How does a small protein hold on to a surface that offers mostly hydrocarbon? This site, on a kinase/pyrophosphorylase from Gammaproteobacteria, presents leucines on helices and aromatic and aliphatic side chains on strands, with polar groups scattered among them. A binder has to cover the greasy parts closely without leaving polar atoms buried and unpaired. The candidate here is a helical minibinder of 66 residues. Every structure and binding outcome below is computed, and none comes from a measurement.

The target sequence, which may be one domain of the protein: MKRTAFFISDGTGLTAETLGHSLLAQLENITFTKLTCPYIETAEKARAMVQQINTAAEKDGGRPIIFDTLVNQEIRDILAESNGFM

The starting binder: MSKKEKLKKKLKELFKKFKIDPEDLEYFFPDFFEGKLSEEELEKLIKIFENHYNAMIEFIEEIENQ

Predicted complex (target, then binder):
Amino acid sequence: MKRTAFFISDGTGLTAETLGHSLLAQLENITFTKLTCPYIETAEKARAMVQQINTAAEKDGGRPIIFDTLVNQEIRDILAESNGFM
Amino acid sequence: MSKKEKLKKKLKELFKKFKIDPEDLEYFFPDFFEGKLSEEELEKLIKIFENHYNAMIEFIEEIENQ
């Protein structure tokens, strides 16, 4: 089974990656494409991320996991419109 | 127990669920181990850990229902 994990941050993404990788390592029989998406600090960038998340969902035939460390709830709300688990 | 101590305990329980090497925890979250985090900062950090964990749990539940 192949799925996508997005690590989304308004900074470098290191914390989102560290926490996300530790959780993904506990899952078996799943191959993850892992994408770090740093500096997602505007609504425009968040909407572009939604498009990427939805494309990954269609390509994989299954919903991606979204790991985020965003502090801005408006941006989190935009990402929550995607077809990912958040 | 105070609210702050309850928050610290909750975050330590989340650390265990993530199974992160203790040295990495100290590297990424030094202010927690130095006791420098306020209640508000502890709540925000807990929310990040909870959001990560809950996203994984929802993903697992979806896969198991296929």

Each trial makes its substitutions in the running best, initially the starting binder, and is judged against it.

Trial 1. Binder F29, in a loop, rests against target T15 and L19. Is the F29R variant predicted to be a stronger or weaker binder than the running best?

Result: Much weaker. R29 finds no lasting partner, and binder I20 loses touch with target S22. A flexible, charged side chain is probably a poor cover for the nonpolar surface under the ring. F29 stays.

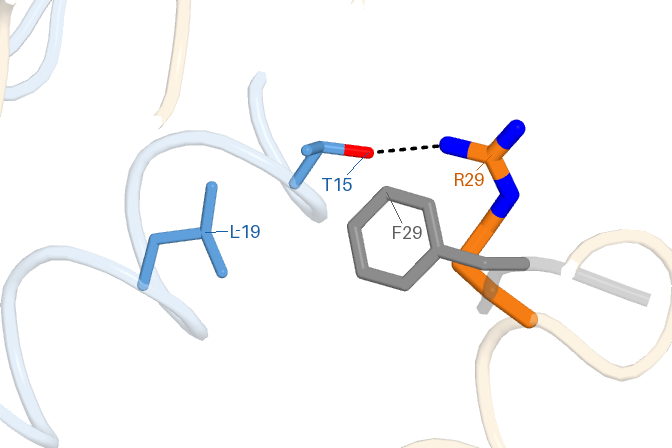
F29R beside target T15 and L19, with the old side chain in gray, the new one in orange and target residues in blue. The close-ups each come from a single predicted structure, whose polar contacts are dashed; a bond that most other predictions lack is treated as absent in the text.

Trial 2. Binder F18, in helix 1, lies against target L19 and L23, and its backbone hydrogen-bonds to target S22. In which direction does F18M push predicted binding?

Result: Downward. M18 still reaches both leucines, but its backbone bond moves to target Q26. Binder K17 and K19 rearrange their contacts with Q26, and binder F29 leaves target L19. Methionine keeps the greasy character, so what is missing may be the flat, rigid shape of the ring. F18 is retained.

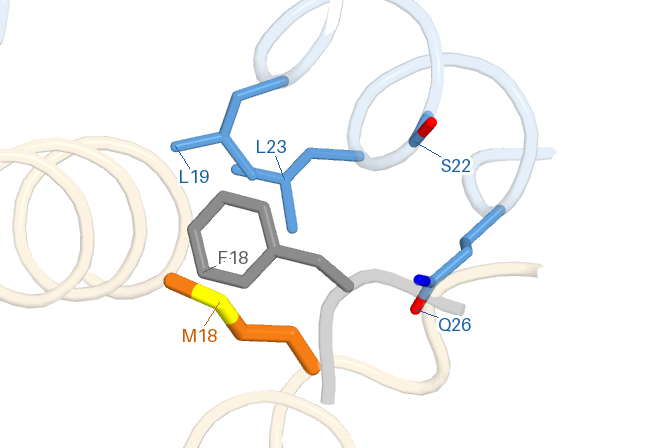
F18M with target L19, S22, L23 and Q26.

Trial 3. F18L puts a branched aliphatic side chain in place of the same ring over target L19 and L23. What is the expected consequence for binding?

Result: Greatly reduced binding. L18 touches L23 but no longer L19, and its backbone bonds to target Q26, which binder K17 and K19 both release. Binder I20 picks up L19, apparently without making good the loss. Leucine may be too short to span the two target leucines, and the substitution is dropped.

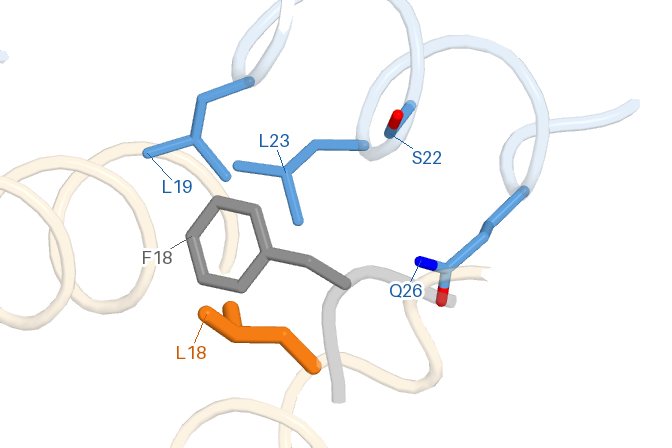
F18L with target L19, S22, L23 and Q26.

Trial 4. Binder F28, in helix 2, leans on target T18. Does F28A impair predicted binding?

Result: No; binding is left about intact. A28 only grazes T18, yet removing the ring costs little, which suggests that this contact supplies little of the grip. With no gain, the running best keeps F28.

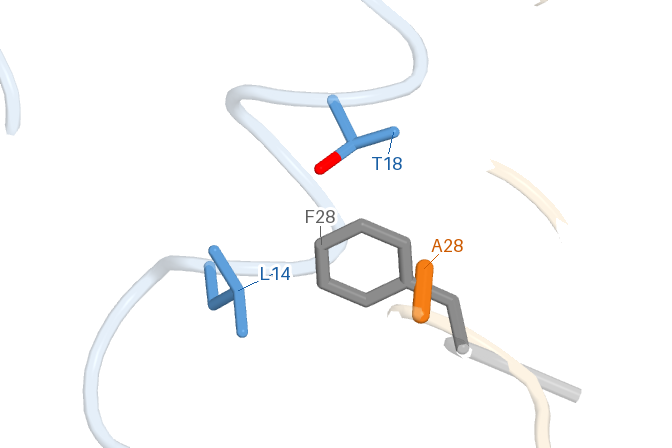
F28A near target L14 and T18.

Trial 5. F28Y+E58D adds a hydroxyl to the binder ring on target T18 and shortens an acidic side chain in helix 4 that lies against target F85. Is this variant modelled as a stronger or weaker binder than the running best?

Result: Stronger. Y28 reaches target L14 as well as T18, while D58 remains against F85. Wider coverage of the target helix could help, as could a shorter, less mobile acid, but the two arrive together and neither can claim the credit. F28Y+E58D becomes the running best.

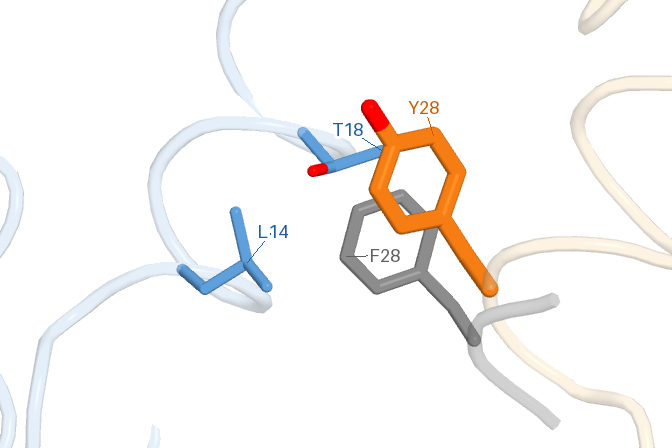
F28Y near target L14 and T18.

Trial 6. In this running best, binder F18 covers target L19 and L23, with its backbone bonded to target Q26. Which way is F18Y expected to move binding?

Result: Sharply downward. Y18 keeps L23 and the backbone bond but loses L19, and binder K17 and K19 let go of Q26. Binder H52 also moves its hydrogen bond from the backbone of target A16 to that of D68. The likely trouble is the hydroxyl, which needs both room and a polar partner in a leucine-lined spot. F18 stays.

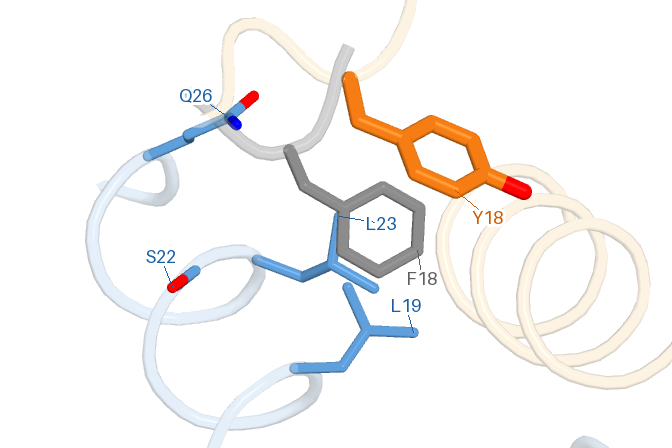
F18Y with target L19, S22, L23 and Q26.

Trial 7. Binder Y28 touches target L14 and T18, while binder F59, in helix 4, nestles among target R3, L27, I30, F32, I65 and F85. What does Y28Q+F59M mean for computed binding?

Result: Essentially unaltered binding. Q28 gives up L14 but hydrogen-bonds to T18, and M59 retains only F32, I65 and F85. Binder A55 gains contact with target I65 and F85, and binder H52 switches its bond to the backbone of target D68. The new interactions may offset the lost ones, although the separate effects are unknown. Neither substitution is carried forward.

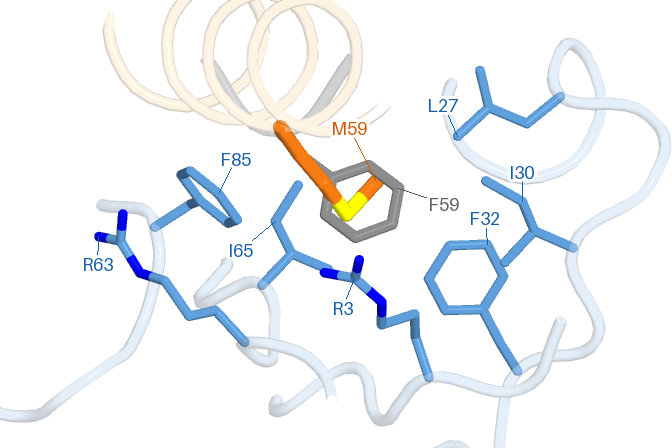
F59M among target R3, L27, I30, F32, R63, I65 and F85.

Trial 8. Binder F18 sits on target L19 and L23, and the loop residue after it, K19, lies along target Q26. Is F18Y+K19G predicted to impair binding?

Result: Yes, severely. Y18 holds both leucines this time, while G19 hardly reaches Q26. Binder H52 again turns to target D68, and the salt bridge from binder E62 to target R63 disappears. Since F18Y alone is heavily penalized, the tyrosine could account for the outcome, and any flexibility that glycine adds fails to rescue it. The pair is discarded.

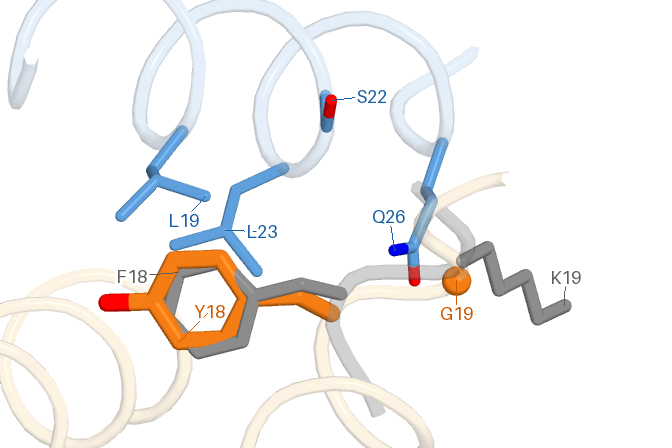
F18Y+K19G with target L19, S22, L23 and Q26.

Trial 9. Binder K17, in helix 1, hydrogen-bonds through its backbone to target Q26. Is the K17Q variant expected to bind more strongly or more weakly than the running best?

Result: More weakly. Q17 loses the bond and only brushes Q26. Elsewhere, binder H52 stops resting on target A16, and binder A55 gains target I65. Glutamine has the same backbone atoms as lysine, so the effect is presumably indirect, perhaps through the way side-chain charge or shape settles this end of the helix. K17 is kept.

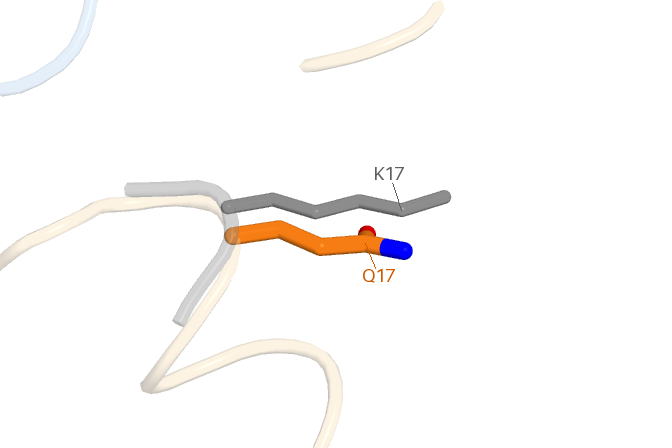
K17Q, with no target residue near enough to be drawn.

Trial 10. Binder M56, in helix 4, lies across target L23 and L27. In which direction does M56F push modelled binding?

Result: Upward. F56 meets the same leucines, and neighboring binder A55 gains contact with target I65. The ring probably fills the space more fully and has less flexibility to give up than methionine. As the only substitution in this trial, M56F earns the credit, and it joins F28Y+E58D in the running best.

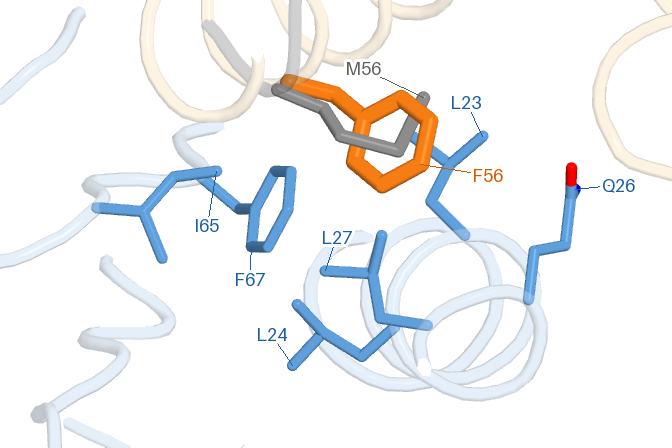
M56F among target L23, L24, Q26, L27, I65 and F67.

Trial 11. Binder F18 covers target L19 and L23, its backbone now bonded to target S22, and binder Y28 covers target L14 and T18. What is the predicted binding consequence of F18Y+Y28H?

Result: Greatly reduced binding. Y18 stays on both leucines, but its backbone bond shifts to target Q26. H28 hydrogen-bonds to T18 and loses L14, while binder H52 leaves target A16 for a bond to the D68 backbone. Earlier trials make Y18 the likelier cause, though this pair does not isolate it. The running best is unchanged.

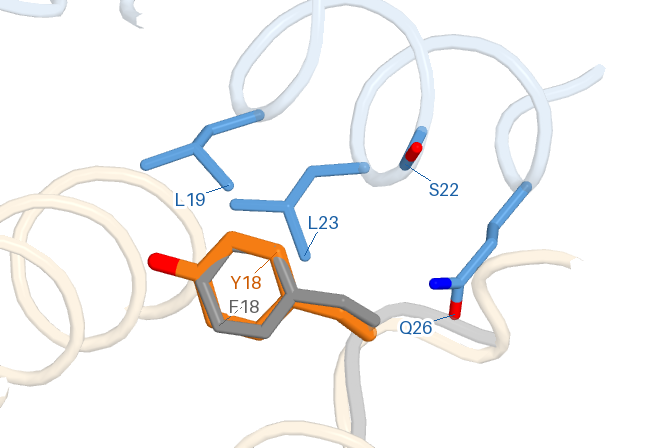
F18Y beside target L19, S22, L23 and Q26.

Trial 12. Binder F29 contacts target T15 and L19 from its loop, and binder D58 contacts target F85 from helix 4. Does F29L+D58K impair computed binding?

Result: Yes, binding is impaired. L29 makes no persistent contact, whereas K58 keeps F85 and adds a hydrogen bond to the backbone of target M86. Leucine, like arginine before it, seems unable to replace the ring at position 29, although the charge reversal at 58 may also contribute. Both substitutions are dropped.

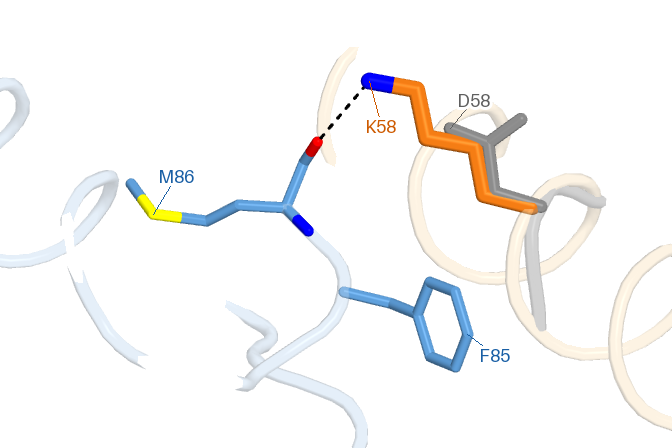
D58K beside target F85 and M86.

Trial 13. With F56 in place, binder F18 still spans target L19 and L23. Is F18Y on its own predicted to give a stronger or weaker binder than this running best?

Result: Far weaker. Y18 touches both leucines, its backbone bond passes from target S22 to Q26, and binder H52 trades its bond to target A16 for one to D68. Each of these bonding patterns also occurs in designs that fare well, so the contacts alone do not explain the drop. A poorly accommodated hydroxyl remains a plausible cause, and F18 stays.

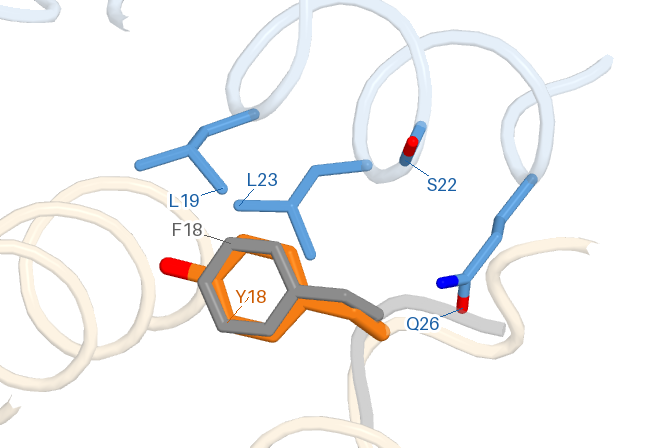
F18Y against target L19, S22, L23 and Q26.

Trial 14. In binder helix 4, F49 touches target L19, while H52 sits among target A16, L19, F67 and D68 and hydrogen-bonds to the A16 backbone. Where does F49L+H52N push predicted binding?

Result: Nowhere much; it stays put. L49 still meets L19, and N52 rests on F67 and bonds to the D68 backbone. Binder N51 gains target R76, binder F56 takes over target I65 from A55, and binder I20 leaves target S22. This region appears to accept smaller residues that preserve a nonpolar contact and a hydrogen bond. The pair is not adopted.

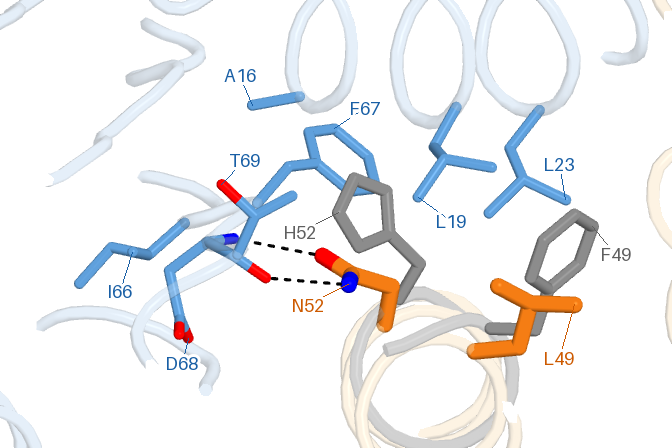
F49L+H52N with target residues including A16, L19, F67 and D68.

Trial 15. Binder Y28 lies over target L14 and T18. What does Y28H alone do to modelled binding?

Result: It leaves binding about unaltered. H28 touches the same residues, so a smaller, more polar ring seems to serve as well here. This also points to F18Y as the source of the loss in trial 11. The running best keeps Y28.

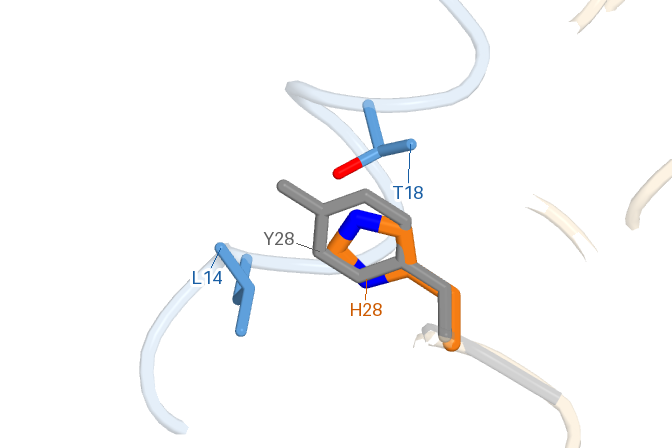
Y28H near target L14 and T18.

Trial 16. Binder F18 rests on target L19 and L23, while binder K47, in helix 4, has no regular partner on the target. Is F18Y+K47F expected to impair binding?

Result: Yes, heavily. Y18 loses L19, and F47 merely skims target R76. Binder K17 and K19 release target Q26, and binder F29 comes away from target T15. The pattern resembles trial 6, suggesting that the added ring at 47 cannot make up for tyrosine at 18. Neither is kept.

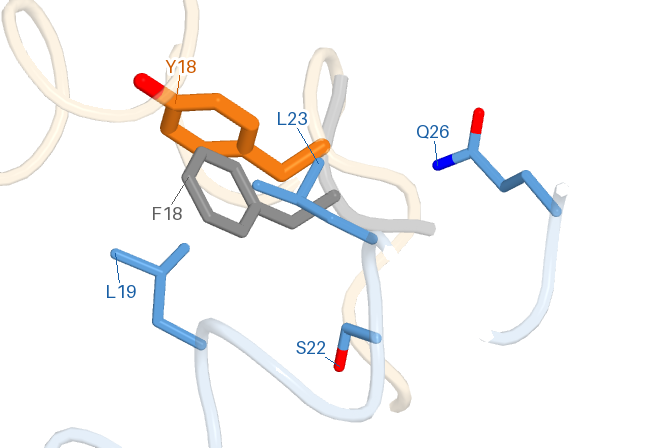
F18Y alongside target L19, S22, L23 and Q26.

Trial 17. Binder K47 makes no consistent target contact, and binder H52 lies among target A16, L19, F67 and D68, bonded to the A16 backbone. Is the K47F+H52N variant a stronger or weaker predicted binder than the running best?

Result: Neither; it is about on par. F47 settles against target R76, and N52 again touches F67 and bonds to the D68 backbone. An aromatic ring can pair favorably with arginine, but any benefit here seems small or offset by the change at 52. The running best stands.

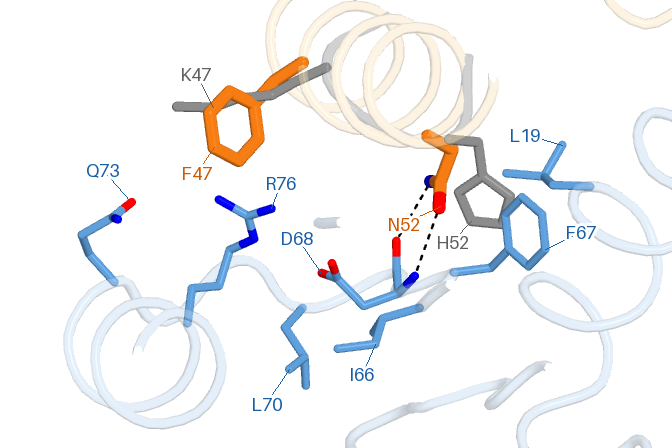
K47F+H52N with target residues including L19, F67, D68 and R76.

The best design overall is the one from trial 10, which carries F28Y+E58D+M56F. It is predicted to bind far better than the starting binder, and its interface is modelled with confidence.

Its sequence: MSKKEKLKKKLKELFKKFKIDPEDLEYYFPDFFEGKLSEEELEKLIKIFENHYNAFIDFIEEIENQ

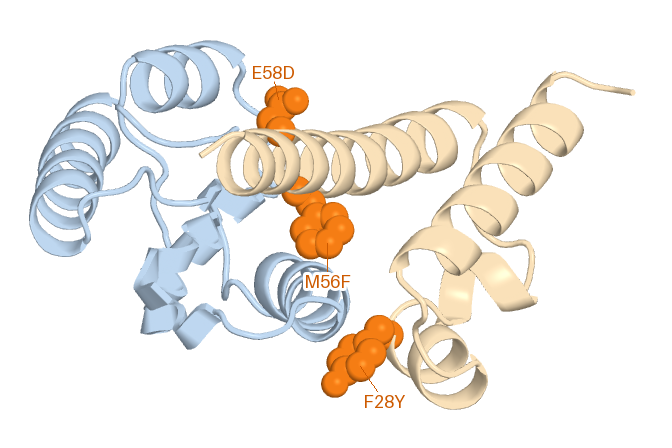
The whole final complex, with the target in pale blue, the binder in pale orange and the side chains that differ from the start as orange spheres.

What, then, does this target want from a binder? Above all, the predictions favor phenylalanine over the target's helical leucines: binder F18 on L19 and L23, F29 on T15 and L19, and F56 on L23 and L27. Hydrophobic character alone seems insufficient, since methionine does worse at both 18 and 56, and leucine does much worse at 18. Lysine is also preferred to glutamine at binder position 17, where the backbone bonds to target Q26.

The rest of the interface looks more forgiving. Binder position 59 suits a large nonpolar side chain against target F32, I65 and F85, position 49 a nonpolar one against target L19, and position 52 a polar one that can bond to the target backbone, although the alternatives there are seen only in paired substitutions. Binder Y28 and D58 are favored together, with histidine about as good at 28. The predictions argue against giving up the ring at 29 and, most consistently, against replacing F18, where even the single added hydroxyl of tyrosine carries a large penalty in every setting tried.